# Antibody replacements against a DA1-like protein

Our target was the Protein DA1-like domain-containing protein from Lentzea waywayandensis.

Target sequence: MTHSWQHSTTVAGIDVVRGLTRARFGATVAHEIGHAWLIQRGALVTDPVLVEGTCEVFASAWLKRQPGSYPGALREAMWTNPDQVYGEGYRRVREAVVRKGIHPVLHSLCTSGTLP

Starting antibody Fv, numbered sequentially along each chain: VH: DVQLQESGPSLVKPSQTLSLTCSVTGDSVTNRVWSWIRKFPGNRLEYMGFVMRFGRAYYNPSLKSRISITRDTSKNQYYLDLNSVTTEDTATYYCANAGLSYWGQGTLVTVSA VL: DIVLTQSPATLSVTPGNSVSLSCRASQSVDIYLHWYQQKSHESPRLLIKYGSTLESGIPSRFSGSGSGTDFTLSINSVETEDFGMYFCQQTDRFPYTFGGGTKLEIK

The two are predicted to dock like this:
Amino acid sequence: MTHSWQHSTTVAGIDVVRGLTRARFGATVAHEIGHAWLIQRGALVTDPVLVEGTCEVFASAWLKRQPGSYPGALREAMWTNPDQVYGEGYRRVREAVVRKGIHPVLHSLCTSGTLP
Amino acid sequence: DVQLQESGPSLVKPSQTLSLTCSVTGDSVTNRVWSWIRKFPGNRLEYMGFVMRFGRAYYNPSLKSRISITRDTSKNQYYLDLNSVTTEDTATYYCANAGLSYWGQGTLVTVSA
Amino acid sequence: DIVLTQSPATLSVTPGNSVSLSCRASQSVDIYLHWYQQKSHESPRLLIKYGSTLESGIPSRFSGSGSGTDFTLSINSVETEDFGMYFCQQTDRFPYTFGGGTKLEIK
């Protein structure tokens, strides 16, 4: 319970939880900014997997800019997420971004509702 | 271990709202995407829709004006509301995760006058 | 909506023999096709995901193949516990849709 071991461990554990919360919260906000962006552009995409996947790409891009190793761990968890909406959506959209670039992908989602 | 349990009425009159509850144990309702599926007499399955971790929902267009899927994080439950039912809504209703790897036991709902 | 057509509607088999069940999609669903088993009075059970990936805990006598529009579920050496309904489901495009099912029954 002293400032040395238990206090340091508790403080470090609290700091890790706060860092986890900040990164998760920021990723969630970035995801919702993705929804707002699609709405503001009048995007034609309506397929939930593509919509949510695009929003996950927004979250991933935000996490990529964050310091420390934890945001990278979150991005890896997003890539390997077995969920058929969040995980599969992220993989489909991200793979398209890798092949075509972000601007062509977003343009296609907005104008055609599909991935290029 | 994730477990899902449907509950609600087994008989609903035409034009009423069918309301079902799915109780989730072994995980938080906020940690996954949760869905409702129904199976009609004659073995036809329909994916009704799902609710995302923070409450956004997506519905089968065939049901969009009649369906609502919501959740209550304090009770660790999510819900199906289907308005204006007819006898064609008679089915076994299942709750499941979106990837359909965890299923409830199913509850038969009959719509009859 | 993407229509999934399963054939045959009913398949009678003697235990010990092998069978193949077909699912054909009205348009390509890439690899996004999954197989389920449902026995009487039970909930559906996921067997195969993404065309060919065996779900954890499913016996290795089950296998899946195919992509695009034509998919096959194979059961090597059918056991008595395997009788029941089999459904395919696509998740390439919402709304997700199911096939009409194949009933596997004892010959």
């Amino acid at each position: 319970m002293t400032h040395s071991w238990q206090h340091s461990t508790t403080v470090a554990g609290i700091d890790v939880v706060r860092g986890l919360t900040r990164a998760r919260f920021g990723a969630t906000v970035a995801h919702e900014i993705g929804h707002a962006w699609l709405i503001q552009r009048g995007a034609l995409v309506t397929d939930p997997v593509l919509v949510e996947g695009t929003c996950e790409v927004f979250a991933s891009a935000w996490l990529k800019r964050q310091p420390g190793s934890y945001p990278g761990a979150l991005r890896e968890a997003m890539w390997t997420n077995p969920d058929q909406v969040y995980g599969e959506g992220y993989r489909r959209v991200r793979e398209a971004v890798v092949r075509k670039g972000i601007h062509p992908v977003l343009h296609s989602l907005c104008t055609s509702g599909t991935l290029p | 271990d994730v477990q899902l349990q449907e509950s609600g009425p087994s008989l609903v009159k035409p034009s009423q709202t069918l309301s079902l509850t799915c109780s989730v144990t072994g995980d938080s309702v906020t940690n996954r995407v949760w869905s409702w599926i129904r199976k009609f007499p004659g073995n036809r399955l329909e994916y009704m829709g799902f609710v995302m971790r923070f409450g956004r929902a997506y519905y089968n267009p065939s049901l969009k004006s009649r369906i609502s899927i919501t959740r209550d994080t304090s009770k660790n439950q999510y819900y199906l509301d289907l308005n204006s039912v007819t006898t064609e809504d008679t089915a076994t209703y299942y709750c499941a995760n979106a990837g359909l790897s965890y299923w409830g036991q199913g509850t038969l709902v009959t719509v009859s006058a | 909506d993407i229509v999934l057509t399963q054939s045959p509607a009913t398949l009678s088999v003697t235990p010990g023999n092998s069978v193949s069940l077909s699912c054909r999609a009205s348009q390509s669903v890439d690899i996004y096709l999954h197989w389920y088993q449902q026995k009487s009075h039970e909930s559906p059970r996921l067997l195969i995901k993404y065309g060919s990936t065996l779900e954890s805990g499913i016996p290795s006598r089950f296998s899946g193949s195919g992509s695009g529009t034509d998919f096959t579920l194979s059961i090597n050496s059918v056991e008595t516990e395997d009788f029941g309904m089999y459904f395919c489901q696509q998740t390439d495009r919402f709304p997700y849709t199911f096939g009409g099912g194949t009933k596997l029954e004892i010959k």

Every structure and outcome you will hear about was computed, not measured.

## Trial 1

We began with two light-chain replacements, aspartate 92 to glutamine and tyrosine 96 to phenylalanine. The aspartate had a salt bridge and a backbone hydrogen bond with target Arg92; the tyrosine rested against target Val49.

The pair was predicted to improve binding and became the template, our best design so far. Only the salt bridge went, while heavy Arg56 gained one with target Glu52. Phenylalanine plausibly suited the nonpolar valine, but neither replacement was tested alone.

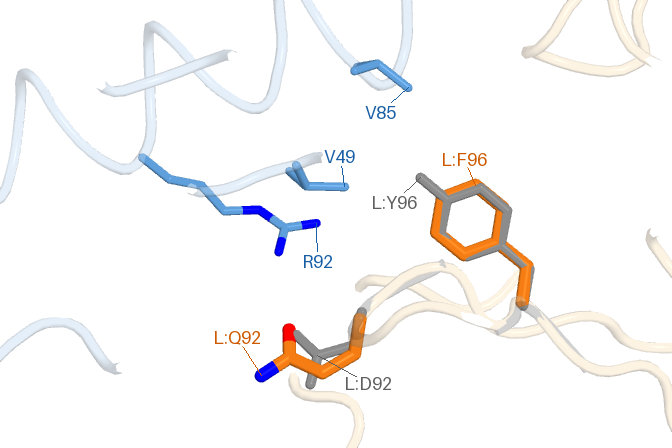
Light aspartate 92 to glutamine and tyrosine 96 to phenylalanine by target Val49, Val85 and Arg92, with old side chains gray, new ones orange and target residues blue. Only one of the repeated predictions is pictured each time, with dashes for its possible hydrogen bonds; some don't hold up in repeat predictions, and the text doesn't count them.

## Trial 2

Next came heavy glycine 99 to serine, in CDR-H3, where the glycine only grazed target Gln84.

This ranked higher and was carried forward. Serine lay against Gln84 and hydrogen-bonded to its backbone, so a small polar side chain probably filled unused space.

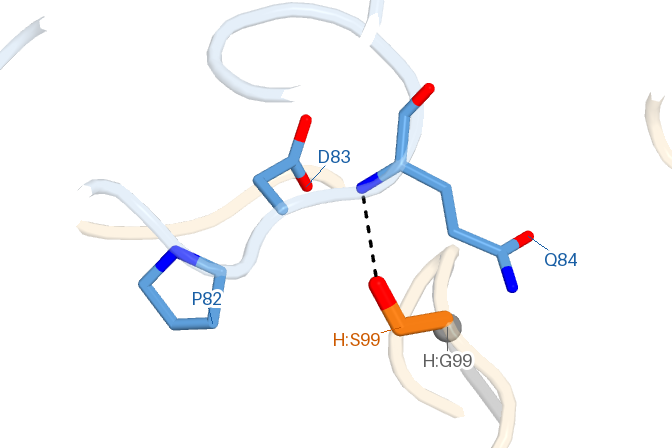
Heavy glycine 99 to serine beside target Pro82, Asp83 and Gln84.

## Trial 3

In CDR-H1, we changed heavy valine 33 to asparagine. The valine touched target Asp83 and Tyr86.

The design came out far behind in the prediction. Asparagine kept only Tyr86, and heavy Met52 lost target Val85. Perhaps the short amide paid for burial without finding a polar partner.

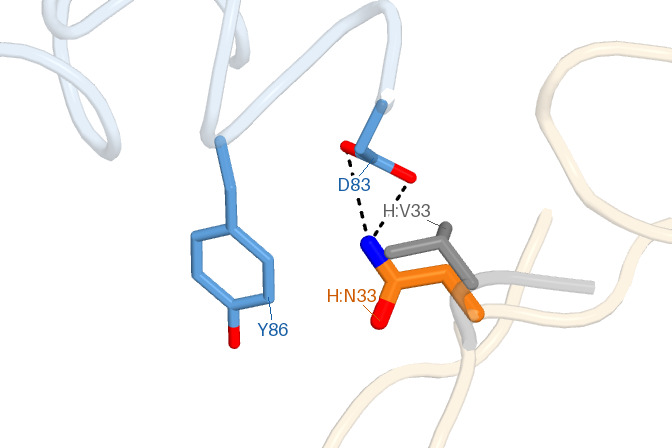
Heavy valine 33 to asparagine near target Asp83 and Tyr86.

## Trial 4

Light tyrosine 50 to glutamine altered a CDR-L2 residue that hydrogen-bonded to target Glu88.

It ranked lower. Glutamine made that bond too, so the contacts offered no explanation; the ring's size or rigidity may have mattered.

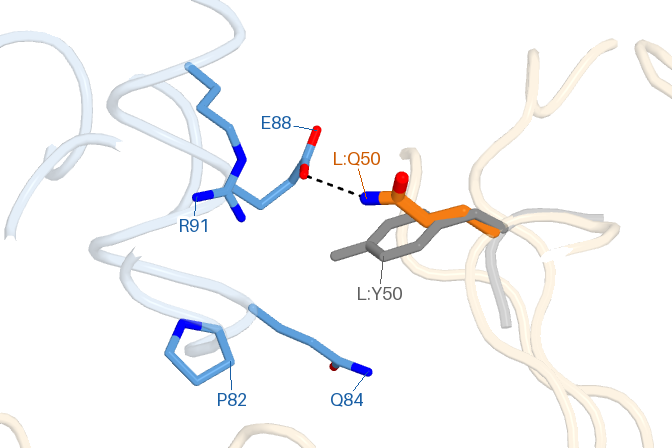
Light tyrosine 50 to glutamine among target Pro82, Gln84, Glu88 and Arg91.

## Trial 5

Here we combined heavy valine 33 to threonine with light threonine 91 to serine. The valine met target Asp83 and Tyr86; the threonine, in CDR-L3, touched target Gln84 and bonded through its backbone to target Arg92.

Together they were predicted to be harmless but no help, and the template stayed. Thr33 hydrogen-bonded to Asp83 but left Tyr86, while Ser91 kept the old contacts. Gains and losses may have canceled.

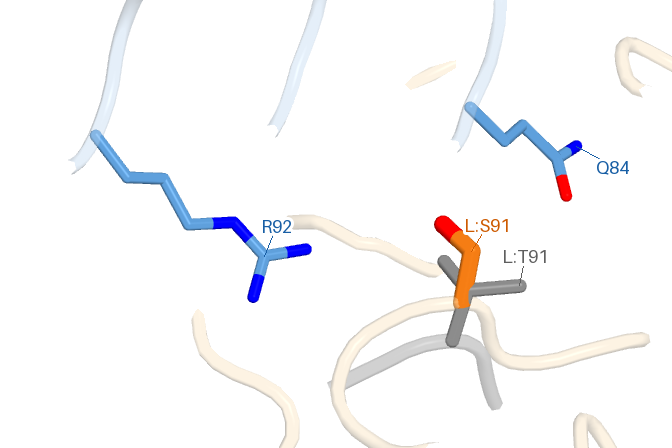
Light threonine 91 to serine beside target Gln84 and Arg92.

## Trial 6

We then tried light glutamine 92 to asparagine, where the backbone hydrogen-bonded to target Arg92.

Shortening the side chain was predicted to impair binding. The backbone bond survived, leaving the cause unclear.

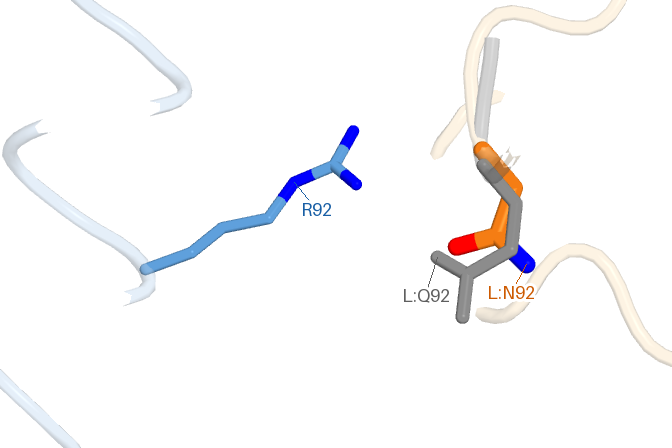
Light glutamine 92 to asparagine next to target Arg92.

## Trial 7

In CDR-H2, we changed heavy methionine 52 to tryptophan and arginine 53 to lysine. Methionine nestled among target Glu52, Val85 and Tyr86, and arginine leaned on Tyr86.

The pair ranked lower. Tryptophan retained only Tyr86, and lysine found no lasting partner. Either loss could have been responsible.

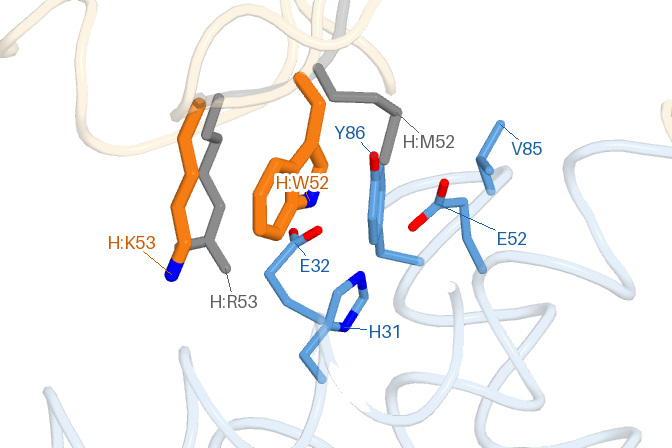
Heavy methionine 52 to tryptophan and arginine 53 to lysine near target His31, Glu32, Glu52, Val85 and Tyr86.

## Trial 8

Now consider heavy methionine 52 to tryptophan alone, at that same spot among target Glu52, Val85 and Tyr86.

This also came out behind in the prediction, even without the lysine. Again only the Tyr86 contact remained, and heavy Arg53 lost its own hold on that tyrosine. A bulky, rigid ring apparently could not follow the surface as flexible methionine did.

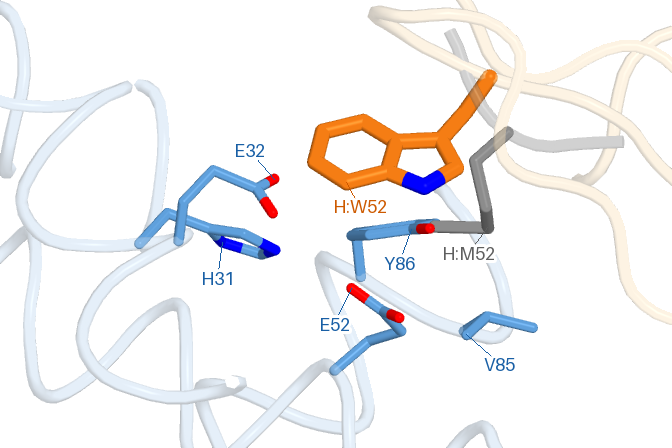
Heavy methionine 52 to tryptophan near target His31, Glu32, Glu52, Val85 and Tyr86.

## Trial 9

Nearby, we changed heavy phenylalanine 50 to glutamate. The ring covered target Pro48 and Val85.

The replacement was predicted to be very harmful. Glutamate lost Pro48 and hardly reached Val85. Most likely, this nonpolar patch offered a charge nothing in return for shedding its water.

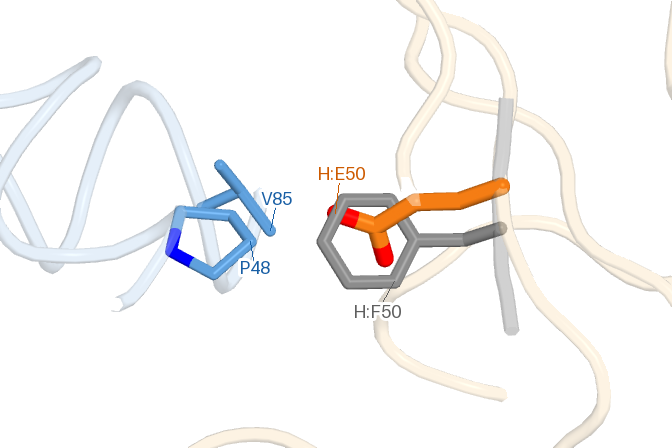
Heavy phenylalanine 50 to glutamate facing target Pro48 and Val85.

## Trial 10

Over in CDR-L1 came light tyrosine 32 to threonine. The tyrosine lay against target Glu88 and Arg92 and hydrogen-bonded to Glu88.

The design ranked lower. Threonine still touched Glu88, but the bond and the Arg92 contact disappeared, as did light Tyr50's bond to Glu88. It was probably too short to span both target residues.

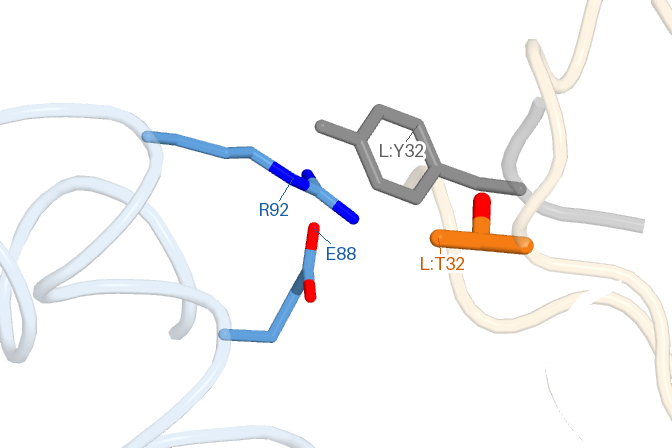
Light tyrosine 32 to threonine near target Glu88 and Arg92.

## Trial 11

We returned to a hydrogen-bond partner of target Glu88 with light tyrosine 50 to histidine.

This was predicted to impair binding. Histidine preserved the bond, although light Tyr32 lost its own to Glu88. Taken with glutamine, this suggested that tyrosine supplied more than a hydrogen bond, perhaps reach or support for its neighbors.

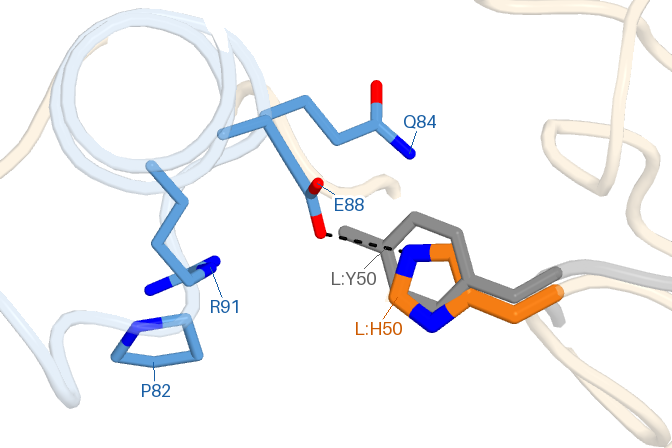
Light tyrosine 50 to histidine among target Pro82, Gln84, Glu88 and Arg91.

## Trial 12

What about light glutamine 92 to arginine, at the position whose backbone bonded to target Arg92?

It ranked about level, so we kept glutamine. The backbone bond persisted despite the neighboring positive charges. Given the asparagine result, length and flexibility may have mattered more here than charge.

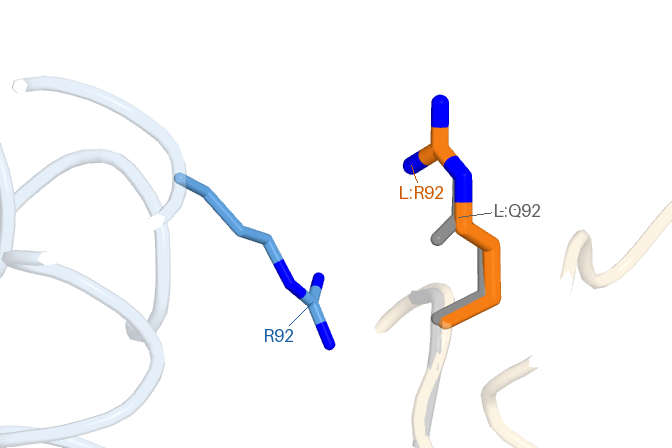
Light glutamine 92 to arginine next to target Arg92.

## Trial 13

This trial paired heavy arginine 53 to valine with light threonine 91 to valine. The arginine touched target Tyr86, and the threonine contacted target Gln84 and Arg92.

The pair ranked far lower. Both valines kept those contacts, but light Phe94 lost a backbone bond to target Asp47, and heavy Ser99 no longer rested against Gln84. Removing polar groups beside a polar surface may have hurt, though we could not apportion the blame.

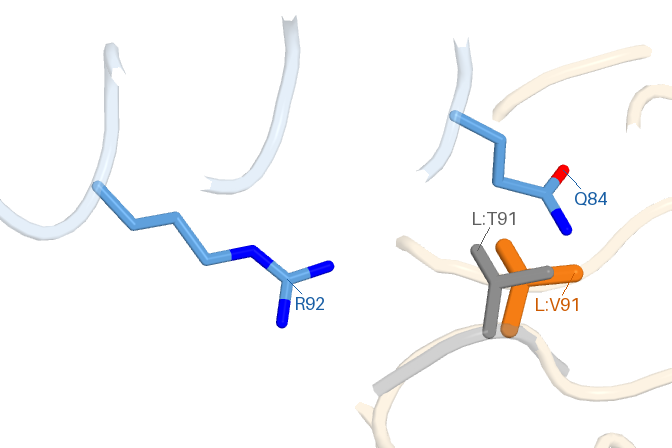
Light threonine 91 to valine beside target Gln84 and Arg92.

## Trial 14

Next were heavy tyrosine 58 to phenylalanine and light glutamine 92 to tyrosine. In CDR-H2, Tyr58 touched target Pro48 and Glu52 and hydrogen-bonded to the latter; Gln92 had its backbone bond to target Arg92.

Together they were predicted to impair binding severely. The complex could not be modeled reliably, so we had no new contacts to read. The missing hydroxyl and the added ring were both suspects.

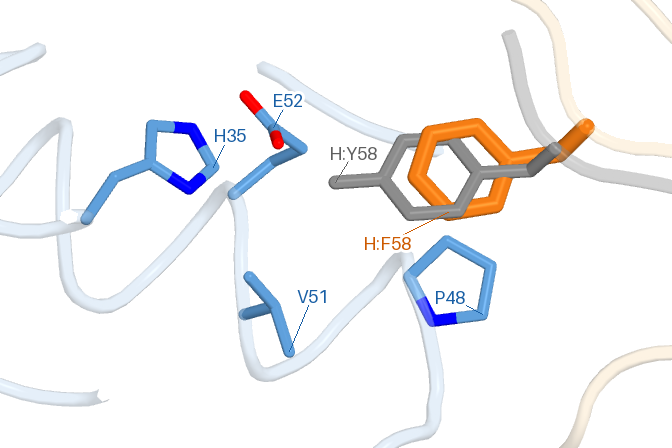
Heavy tyrosine 58 to phenylalanine near target His35, Pro48, Val51 and Glu52.

## Trial 15

On the heavy chain, we tried valine 33 to arginine with alanine 98 to glycine. The valine touched target Asp83 and Tyr86, while the alanine, in CDR-H3, just brushed target Asp83 and Gln84.

This pair came out ahead in the prediction and became the template. Arginine kept valine's contacts, reached target Val85 and formed a salt bridge with Asp83. Its long stem and charged tip plausibly suited this mixed surface, though glycine, still scarcely in contact, may have contributed room or flexibility. Notice that heavy Ser99 let go of Gln84, so that bond was evidently dispensable here.

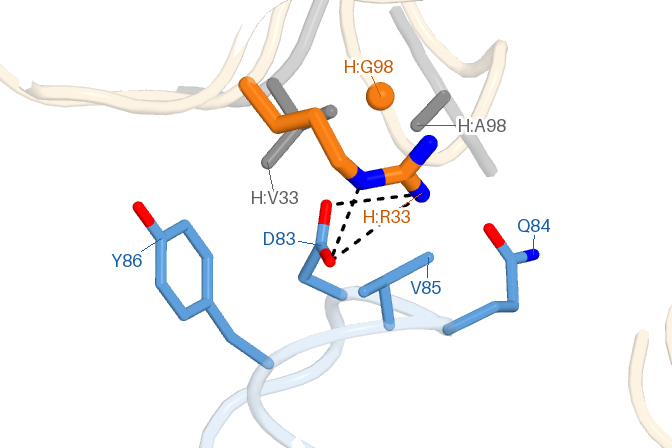
Heavy valine 33 to arginine and alanine 98 to glycine by target Asp83, Gln84, Val85 and Tyr86.

## Trial 16

We then combined heavy tyrosine 58 to leucine with light phenylalanine 94 to leucine. Both rings touched target Pro48. Tyr58 also bonded to target Glu52, and the backbone of Phe94, in CDR-L3, to target Asp47.

The design ranked far lower, with no trustworthy bound arrangement. Stripping both rings from the proline may have removed an anchor, but their separate effects remained unknown.

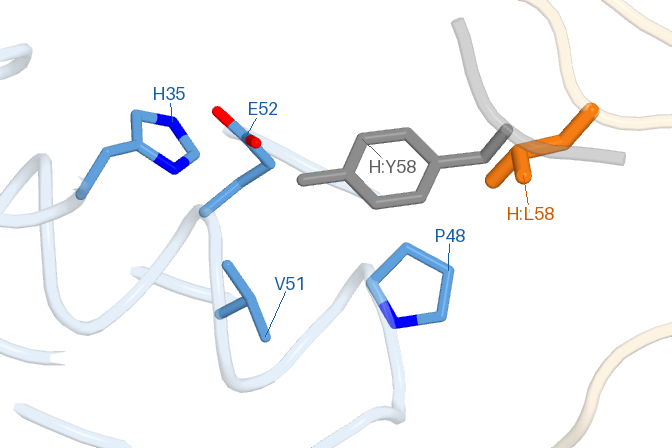
Heavy tyrosine 58 to leucine near target His35, Pro48, Val51 and Glu52.

## Trial 17

Light threonine 91 to serine now came alone, on the newer template. Threonine still touched target Gln84, with its backbone bonded to target Arg92.

The replacement was predicted to be helpful, and we kept it. Serine stayed against Gln84 and traded the Arg92 bond for one to target Glu88. Heavy Gly98 gained a backbone-to-backbone bond with Gln84, and heavy Ser99 met target Pro82. Dropping a methyl group perhaps let the loops settle, although in trial 5, with different neighbors, serine had not made that trade.

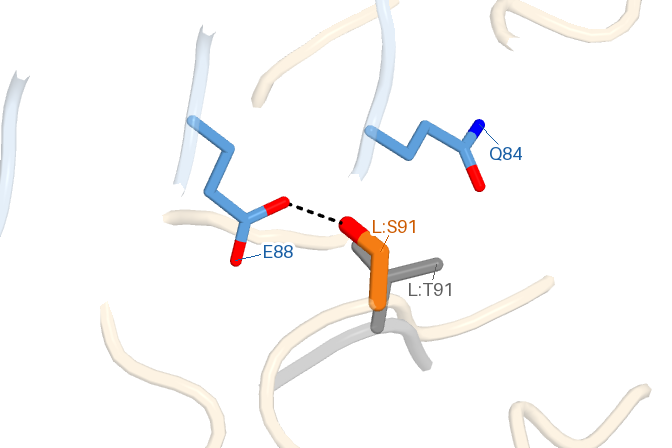
Light threonine 91 to serine beside target Gln84 and Glu88.

## Trial 18

We changed heavy serine 99 to isoleucine, where serine now rested against target Pro82.

It came out behind in the prediction. Isoleucine added contact with target Asp83, but heavy Gly98 and light Tyr36 lost their hydrogen bonds to target Gln84. The branched side chain probably crowded that network.

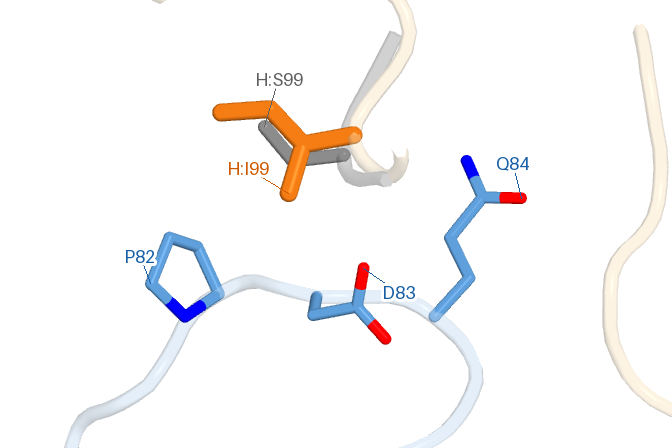
Heavy serine 99 to isoleucine beside target Pro82, Asp83 and Gln84.

## The resulting design and its lessons

The best design came from trial 17, ranking far higher than the start with a confidently modeled interface. It carried heavy Arg33, Gly98 and Ser99, and light Ser91, Gln92 and Phe96.

Its sequence: VH: DVQLQESGPSLVKPSQTLSLTCSVTGDSVTNRRWSWIRKFPGNRLEYMGFVMRFGRAYYNPSLKSRISITRDTSKNQYYLDLNSVTTEDTATYYCANGSLSYWGQGTLVTVSA VL: DIVLTQSPATLSVTPGNSVSLSCRASQSVDIYLHWYQQKSHESPRLLIKYGSTLESGIPSRFSGSGSGTDFTLSINSVETEDFGMYFCQQSQRFPFTFGGGTKLEIK

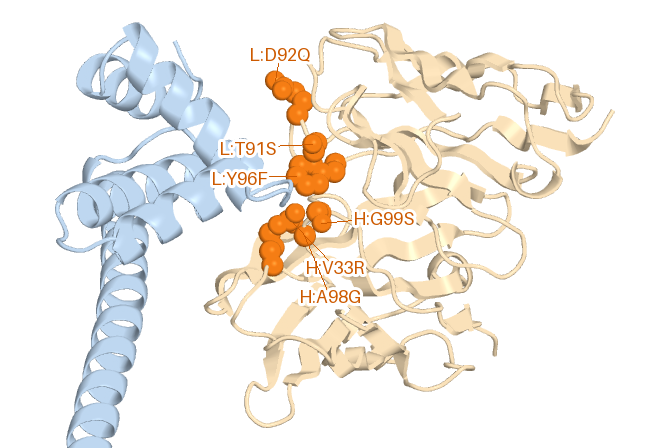
The whole final complex, target pale blue and binder pale orange, with side chains that differ from the start as orange spheres.

So what did this target want? Around its Pro48, Val49 and Val85, the predictions favored aromatic cover from heavy Phe50 and Tyr58 and light Phe94 and Phe96, with flexible heavy Met52 alongside. Its acidic residues were met by heavy-chain arginines: Arg33 at Asp83, Arg53 at Glu56, and Arg56 at Glu32 and Glu52, though none was tested alone.

Near target Pro82 and Gln84, the predictions favored small residues, namely heavy Gly98 and Ser99 and light Ser91. Around target Glu88, Arg91 and Arg92, they favored tyrosines at light 32 and 50, and glutamine or arginine over asparagine at light 92.

They disfavored a negative charge at heavy 50, asparagine at heavy 33, bulk at heavy 52 or 99, and both paired changes that removed heavy Tyr58.